Editing a minibinder against a GntR family regulator

The target is a GntR family transcriptional regulator from Nosocomiicoccus, possibly just one domain of it.

Target sequence: MFDLRFSKDTPIYEQLIDHIKEMIIKQVLLPDEKMPSVRALAGQLTISPNTIQKAYGELEQQGYIYSIPGKGSYVQEMADDTQNNQYIKELYGSFNRVVLELLHMNETKEDIKRAVDRCEV

Starting minibinder: GRRRRRRRRRLAAEARAMQILIFLLLMIFLDQILAALEEKRRANGGGDPEVDEQIRAVEEFERRAYERFEEFLRQQ

Predicted structure:
């Protein structure tokens, strides 16, 4: 049984994003399954196509769906712990940006590596 | 033949995802309706029988929709 929780304090498109993510993680929406077109889905419930398109765009940016030009959007296959994997990718992206800034400020890779070695868990 | 079967399978898969997303949107809309009714009940000082009946009807519709959706998923 799904335990879908809906909140009146959250915008509709954010709720749609969150619940689609849940359906993908729980494999209710199957990997490589074709998502309905924005227009078709909007027509079914008289909802703004812009709301659905915004949700699909965010899902794609976060890596939960992918698009094939001329064909539509599809559910992205996720590894176990997919949410942690996405978060880890985002952390490495931020880390890379900081490292590049340090190198631009004439810090050496050796000092940056040493800083990593000093980190404690 | 084979082309017709591939197209039919693709259309069935698109229909499946469509049903899932329609259910999600329906639940979101029903929650919005319940929130508005609960606000109306609070504004009326509580104990408004007409509003209470409307809330019960929406909640029963929501429960039935969940049951139908769970059955749909079991058939997959």

Every structure and outcome here is a computer prediction, and none comes from an experiment.

We begin with two edits in the binder's first helix, A to V at position 17 and I to V at position 22. The alanine rests against the target's E33, and the isoleucine against its Q44. The result is a predicted gain, and this design becomes the parent, the one we edit and compare against. V17 now reaches the target's L29 and M35 as well, while V22 adds L45. The extra hydrophobic contact probably helps, though we can't divide the credit.

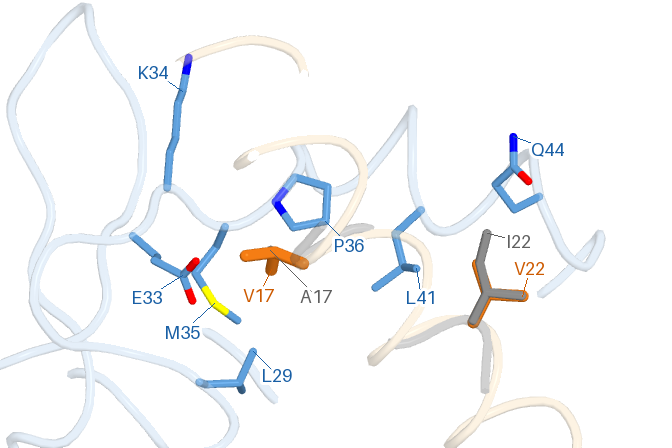
A to V at position 17 and I to V at position 22 near the target's L29, E33, M35 and Q44, with old side chains gray, new ones orange and target residues blue. In every panel, a dashed line is a polar contact in that particular model; the text counts only contacts that most of the models share.

Round two changes F to S at position 23, where the first helix touches the target's L4. The prediction hardly moves, so we keep the parent. Serine has no steady partner, but the binder's F69 picks up L4, which may compensate.

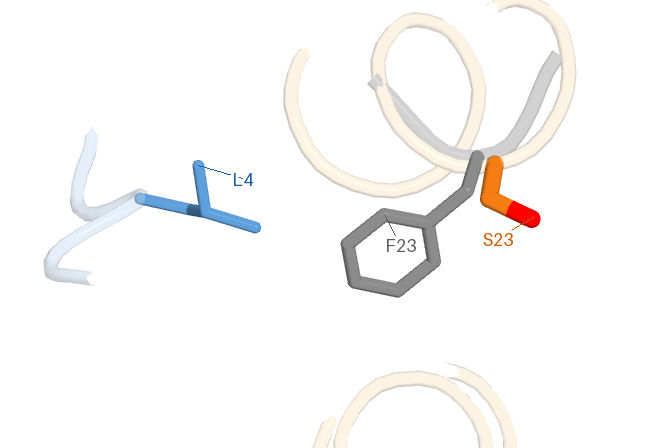
F to S at position 23, beside the target's L4.

Next come E to D at position 38, in the first helix, and E to S at position 70, in the second. E38 has no lasting target contact, and E70 only grazes the target's M1 and F2. The predicted effect is neutral, and the parent stays. Neither replacement engages the target, so there was probably little to lose.

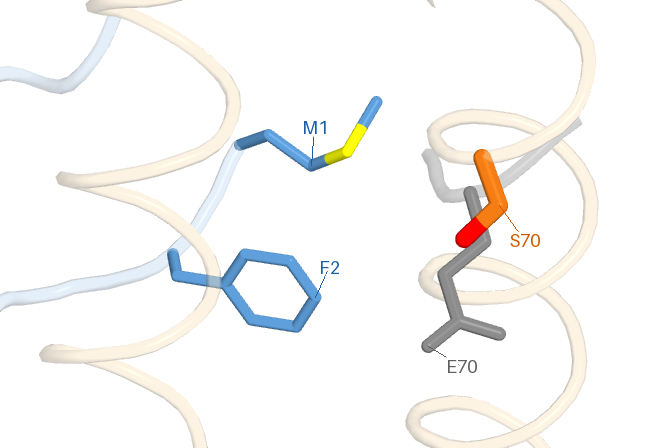
E to S at position 70, near the target's M1 and F2.

Round four pairs M to I at position 18 with I to V at position 28, both in the first helix. M18 lies across the target's P36, A40, L41 and Q44, and I28 sits among its F6, I12, Q15 and L16. The predicted loss is large. The binder no longer has a reliable placement, so we have no new contacts to read. Shortening the reach at two well-packed sites may be too much.

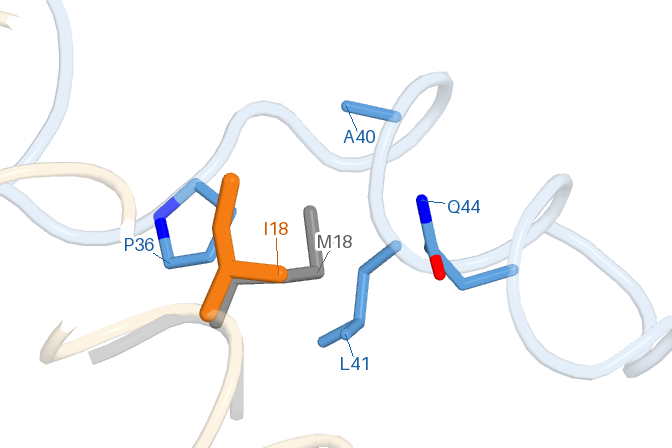
M to I at position 18, with the target's P36, A40, L41 and Q44.

From the same parent, we try M to V at position 18 and F to Y at position 29. The methionine covers that patch around P36, and the phenylalanine meets the target's L45 and I47. Again we get a large predicted loss. V18 holds only P36, and Y29 loses its footing on the target. Valine is probably too short, and tyrosine's hydroxyl may sit poorly in a greasy spot.

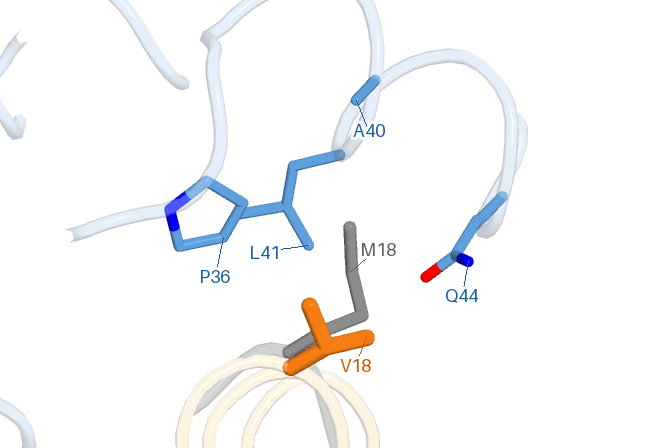
M to V at position 18, with the target's P36, A40, L41 and Q44.

Round six moves to the second helix, with F to K at position 69 and L to I at position 73. F69 brushes the target's F2 and M23, and L73 leans on F2. The predicted effect is strongly negative. Neither new residue keeps a steady contact, and the binder's L24 slips off the target's I20 and M23. A charge here may disturb the hydrophobic packing that supports the first helix.

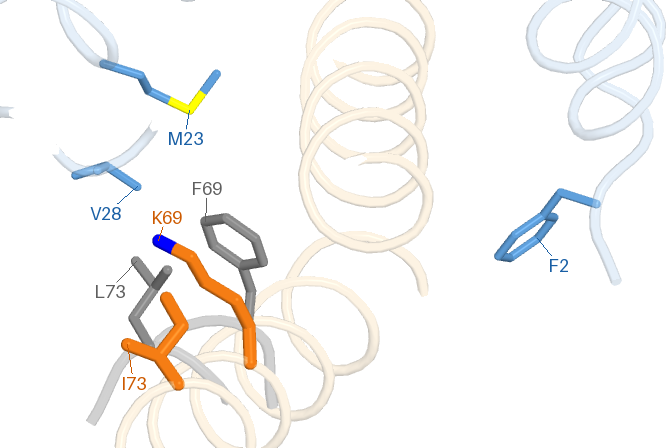
F to K at position 69 and L to I at position 73, near the target's F2, M23 and V28.

Now we take L to M at position 24 and Y to F at position 66. L24, in the first helix, contacts the target's L4, H19, I20 and M23. Y66, in the second, packs against the target's L4 and hydrogen bonds to its backbone. This pair gives a predicted loss. M24 trades L4 for L16, while F66 lacks the hydroxyl and loses the packing too. The weaker hold on L4 could be responsible, through either edit.

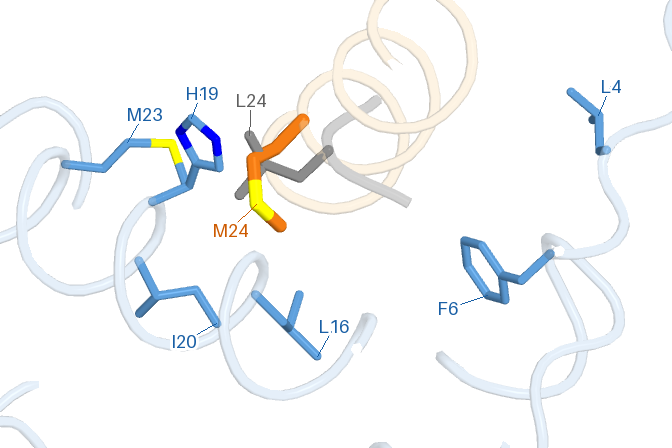
L to M at position 24, among the target's L4, L16, H19, I20 and M23.

Round eight combines V to A at position 17 with A to F at position 35, further along the same helix. V17 touches the target's L29, E33 and M35, and A35 touches its K8. The predicted effect is negative. F35 still meets K8, but A17 keeps only E33, now with a backbone hydrogen bond. Losing the hydrophobic partners is a plausible cause, as is the added bulk at 35.

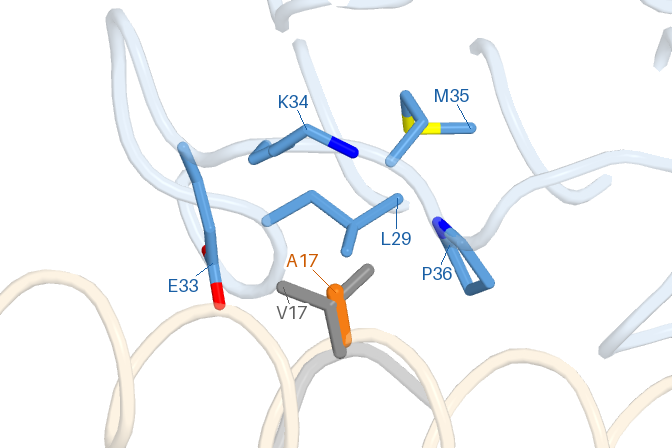
V to A at position 17, near the target's L29, E33 and M35.

In round nine, the edits are F to M at position 29 and D to E at position 31. F29 lies against the target's L45 and I47, and D31, also in the first helix, against its F6. We see a predicted gain, and both edits pass into the new parent. M29 keeps L45, while E31 keeps F6 and forms a salt bridge with the target's K8. Glutamate's extra carbon probably brings the charge within reach, though methionine may also contribute.

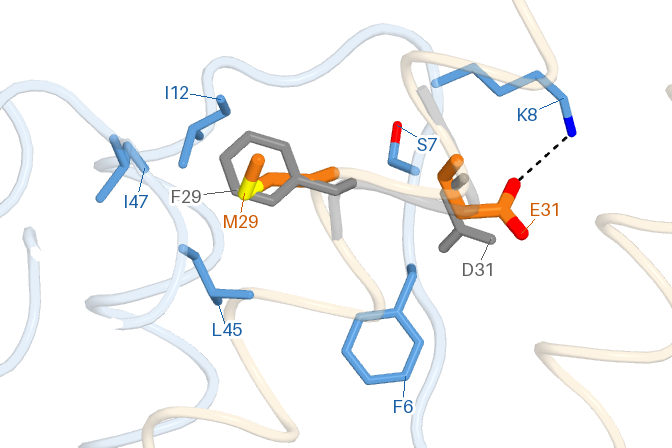
F to M at position 29 and D to E at position 31, near the target's F6, K8, L45 and I47.

On that parent, we make I to N at position 28 and E to Y at position 38. I28 occupies its site among the target's F6, I12, Q15 and L16, and E38 now touches K8. A large predicted loss follows. N28 retains only F6 and I12, and Y38 lets go of K8. A polar amide is likely a poor match for that mostly hydrophobic site, and an acid near the lysine is gone too.

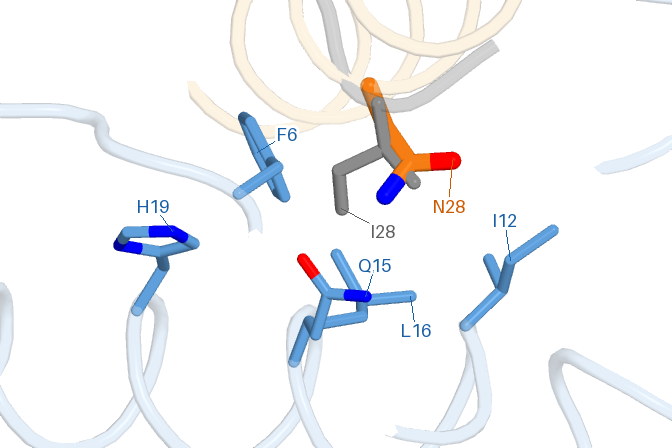
I to N at position 28, with the target's F6, I12, Q15 and L16.

Round eleven brings V to A at position 22 and E to R at position 38. The valine packs against the target's Q44 and L45, and the glutamate against K8. The outcome is a predicted loss. A22 only skims the surface, R38 finds no stable partner, and the binder's E31 loses its salt bridge. Thinner packing and a positive charge near the lysine could both hurt.

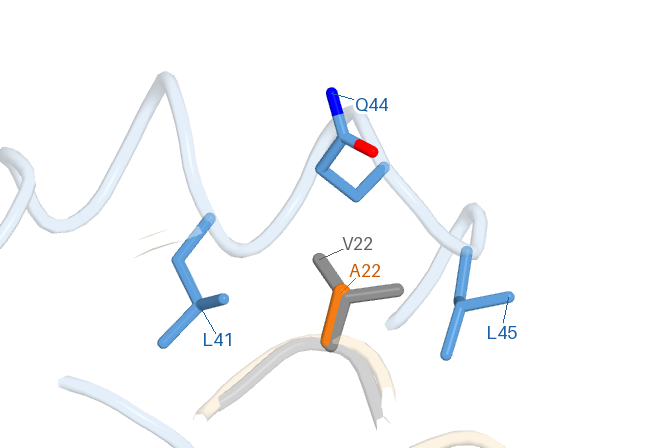
V to A at position 22, beside the target's L41, Q44 and L45.

Then we try L to Y at position 24 and A to V at position 35. In this parent, L24 meets the target's F6, H19 and M23, while A35 meets K8. The predicted effect is sharply negative. The whole binder shifts, Y24 keeps only M23, and V35 comes off K8. Even the binder's V17 loses L29 and M35, which suggests that the larger side chains don't fit the original arrangement.

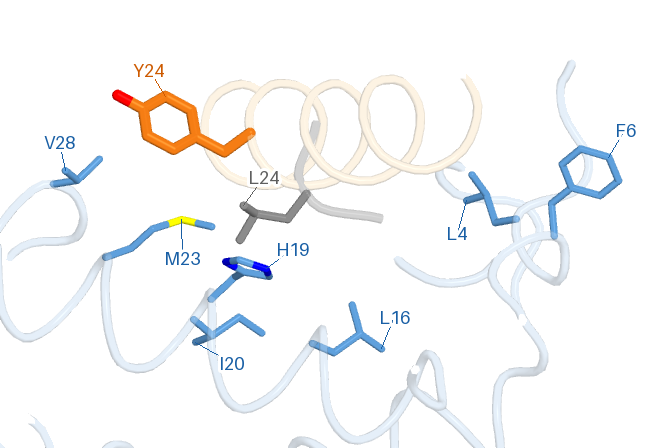
L to Y at position 24, near the target's F6, H19 and M23.

Round thirteen uses I to L at position 28 and A to L at position 35. The old residues contact the target's F6, I12, Q15 and L16, and its K8, respectively. This comes out as a predicted loss. Both leucines keep those partners, but the binder's E31 loses its salt bridge and E38 loses contact with K8. Leucine at 35 may crowd the lysine, although the changed shape at 28 could matter too.

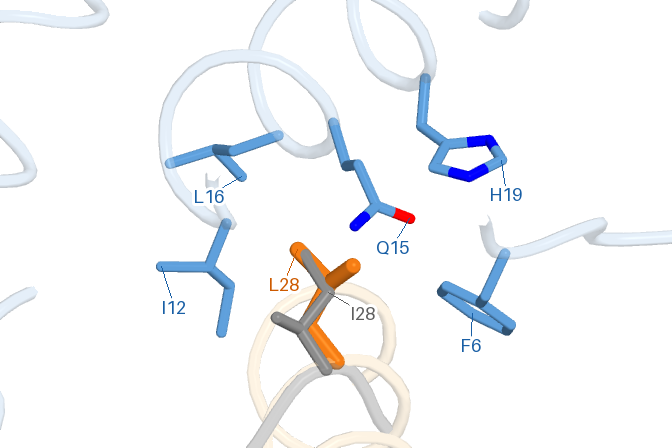
I to L at position 28, among the target's F6, I12, Q15 and L16.

Next are R to S at position 16 and E to D at position 38. R16, in the first helix, forms a salt bridge with the target's E33 and a hydrogen bond to the backbone of its V28. E38 rests on K8. The predicted effect is negative. Serine makes neither of arginine's links, and D38 takes over the K8 salt bridge from E31. Since aspartate was tolerated in an earlier parent, the missing arginine is the likelier cause.

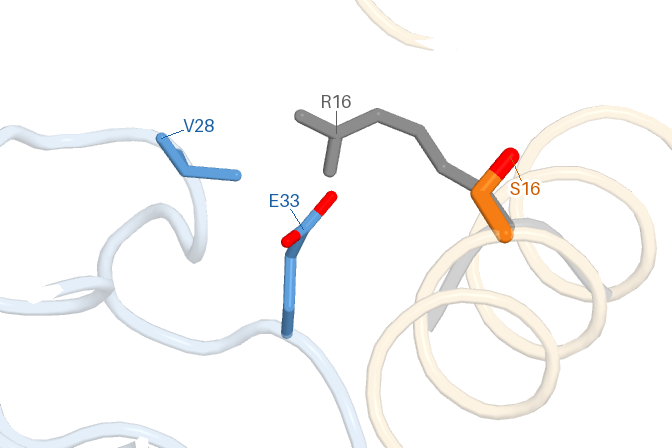
R to S at position 16, beside the target's V28 and E33.

Round fifteen is a single edit, Y to M at position 66. The tyrosine packs against the target's L4 and hydrogen bonds to the backbone at F2 and L4. The prediction is essentially unchanged, and we retain the parent. M66 loses the hydrogen bonds but stays on L4, where the binder's F69 joins it. Recall that F66 lost that contact, so packing may matter more here than the hydroxyl.

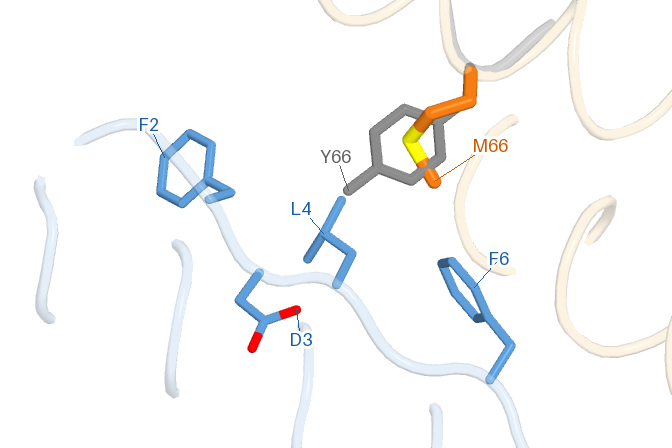
Y to M at position 66, near the target's F2, D3, L4 and F6.

We return to the first helix for M to F at position 18, where methionine spans the target's P36, A40, L41 and Q44. The predicted effect is neutral, so methionine stays. Phenylalanine covers the same residues. Considering the rounds with isoleucine and valine, this patch seems to suit a long hydrophobic side chain that doesn't branch next to the backbone.

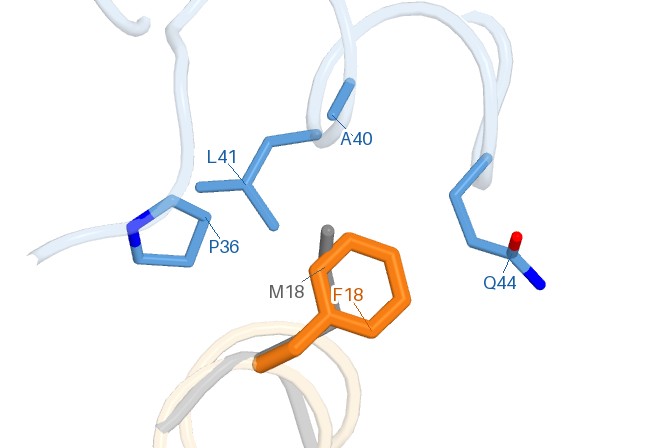
M to F at position 18, over the target's P36, A40, L41 and Q44.

Round seventeen changes A to G at position 35, where the methyl group contacts the target's K8. This gives a predicted gain and a new parent. Glycine hardly touches the lysine, but the binder's E38 now forms a salt bridge with it. Glycine usually costs helix stability, yet here it may give K8 room to settle against the acid.

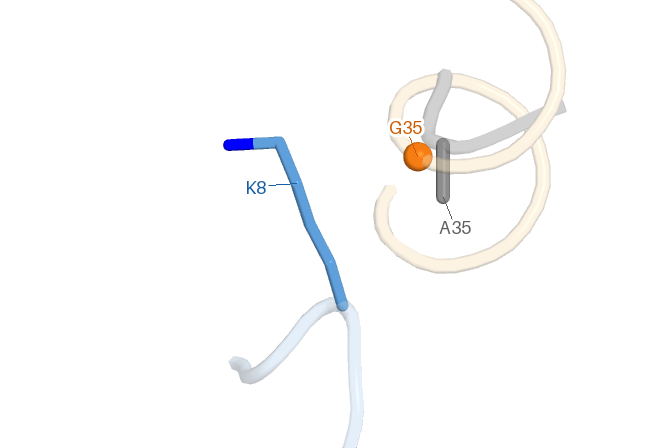
A to G at position 35, beside the target's K8.

Now come I to L at position 20 and L to D at position 73. The binder's I20, in the first helix, contacts the target's L29, and L73 contacts its F2. We get a predicted loss. L20 makes only glancing contact with V28 and L29, and D73 leaves F2, just brushing M1. Both hydrophobic contacts fade, and an acid is probably a poor neighbor for that aromatic ring.

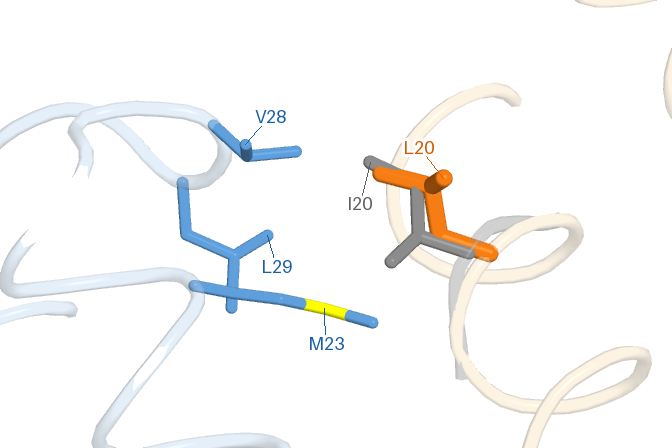
I to L at position 20, near the target's M23, V28 and L29.

Round nineteen makes G to L at position 35, where glycine scarcely meets the target's K8. The predicted effect is negative. Leucine packs against the lysine, but the binder's E38 loses its salt bridge, and its Q32 loses a hydrogen bond to the backbone of the target's T10. This edit stands alone, so it supports the idea that bulk here disrupts better interactions nearby.

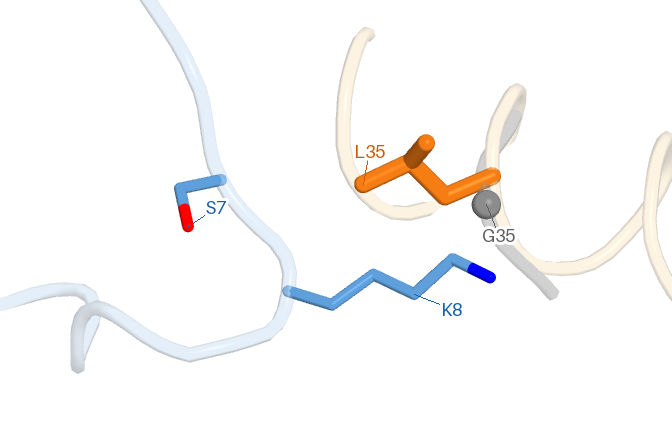
G to L at position 35, next to the target's S7 and K8.

The best design is therefore the one from round seventeen, carrying V17, V22, M29, E31 and G35. It shows a large predicted gain over the start, with a confidently modelled interface.

Final minibinder: GRRRRRRRRRLAAEARVMQILVFLLLMIMLEQILGALEEKRRANGGGDPEVDEQIRAVEEFERRAYERFEEFLRQQ

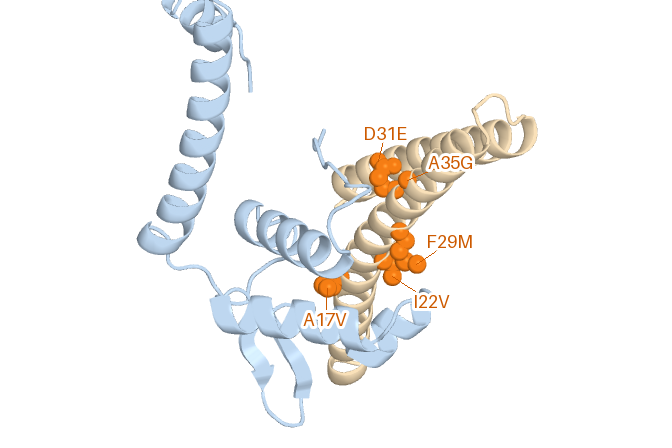
The final complex, with the target pale blue, the binder pale orange and side chains that differ from the start as orange spheres.

So what does this target want? The predictions favor a hydrophobic face on the binder's first helix. That means valine at 17 against the target's L29 and M35, methionine or phenylalanine at 18 over its P36 patch, leucine at 24 by its H19 and M23, and isoleucine at 28 by its F6, I12 and L16. The binder's I20, V22 and M29 extend this face, as do L21 and L25, which were never edited. On the second helix, they favor hydrophobic residues at 66, 69 and 73, toward the target's F2 and L4.

Around that core, the predictions favor arginine at 16 for the target's E33, and glutamates at 31 and 38 for its K8, with glycine at 35 leaving space. They disfavor bulk at 35, where the evidence is most direct. More tentatively, since these edits came in pairs, they suggest avoiding isoleucine or valine at 18, tyrosine at 24 or 29, a smaller or polar residue at 28, a positive charge at 38, and charges at 69 or 73.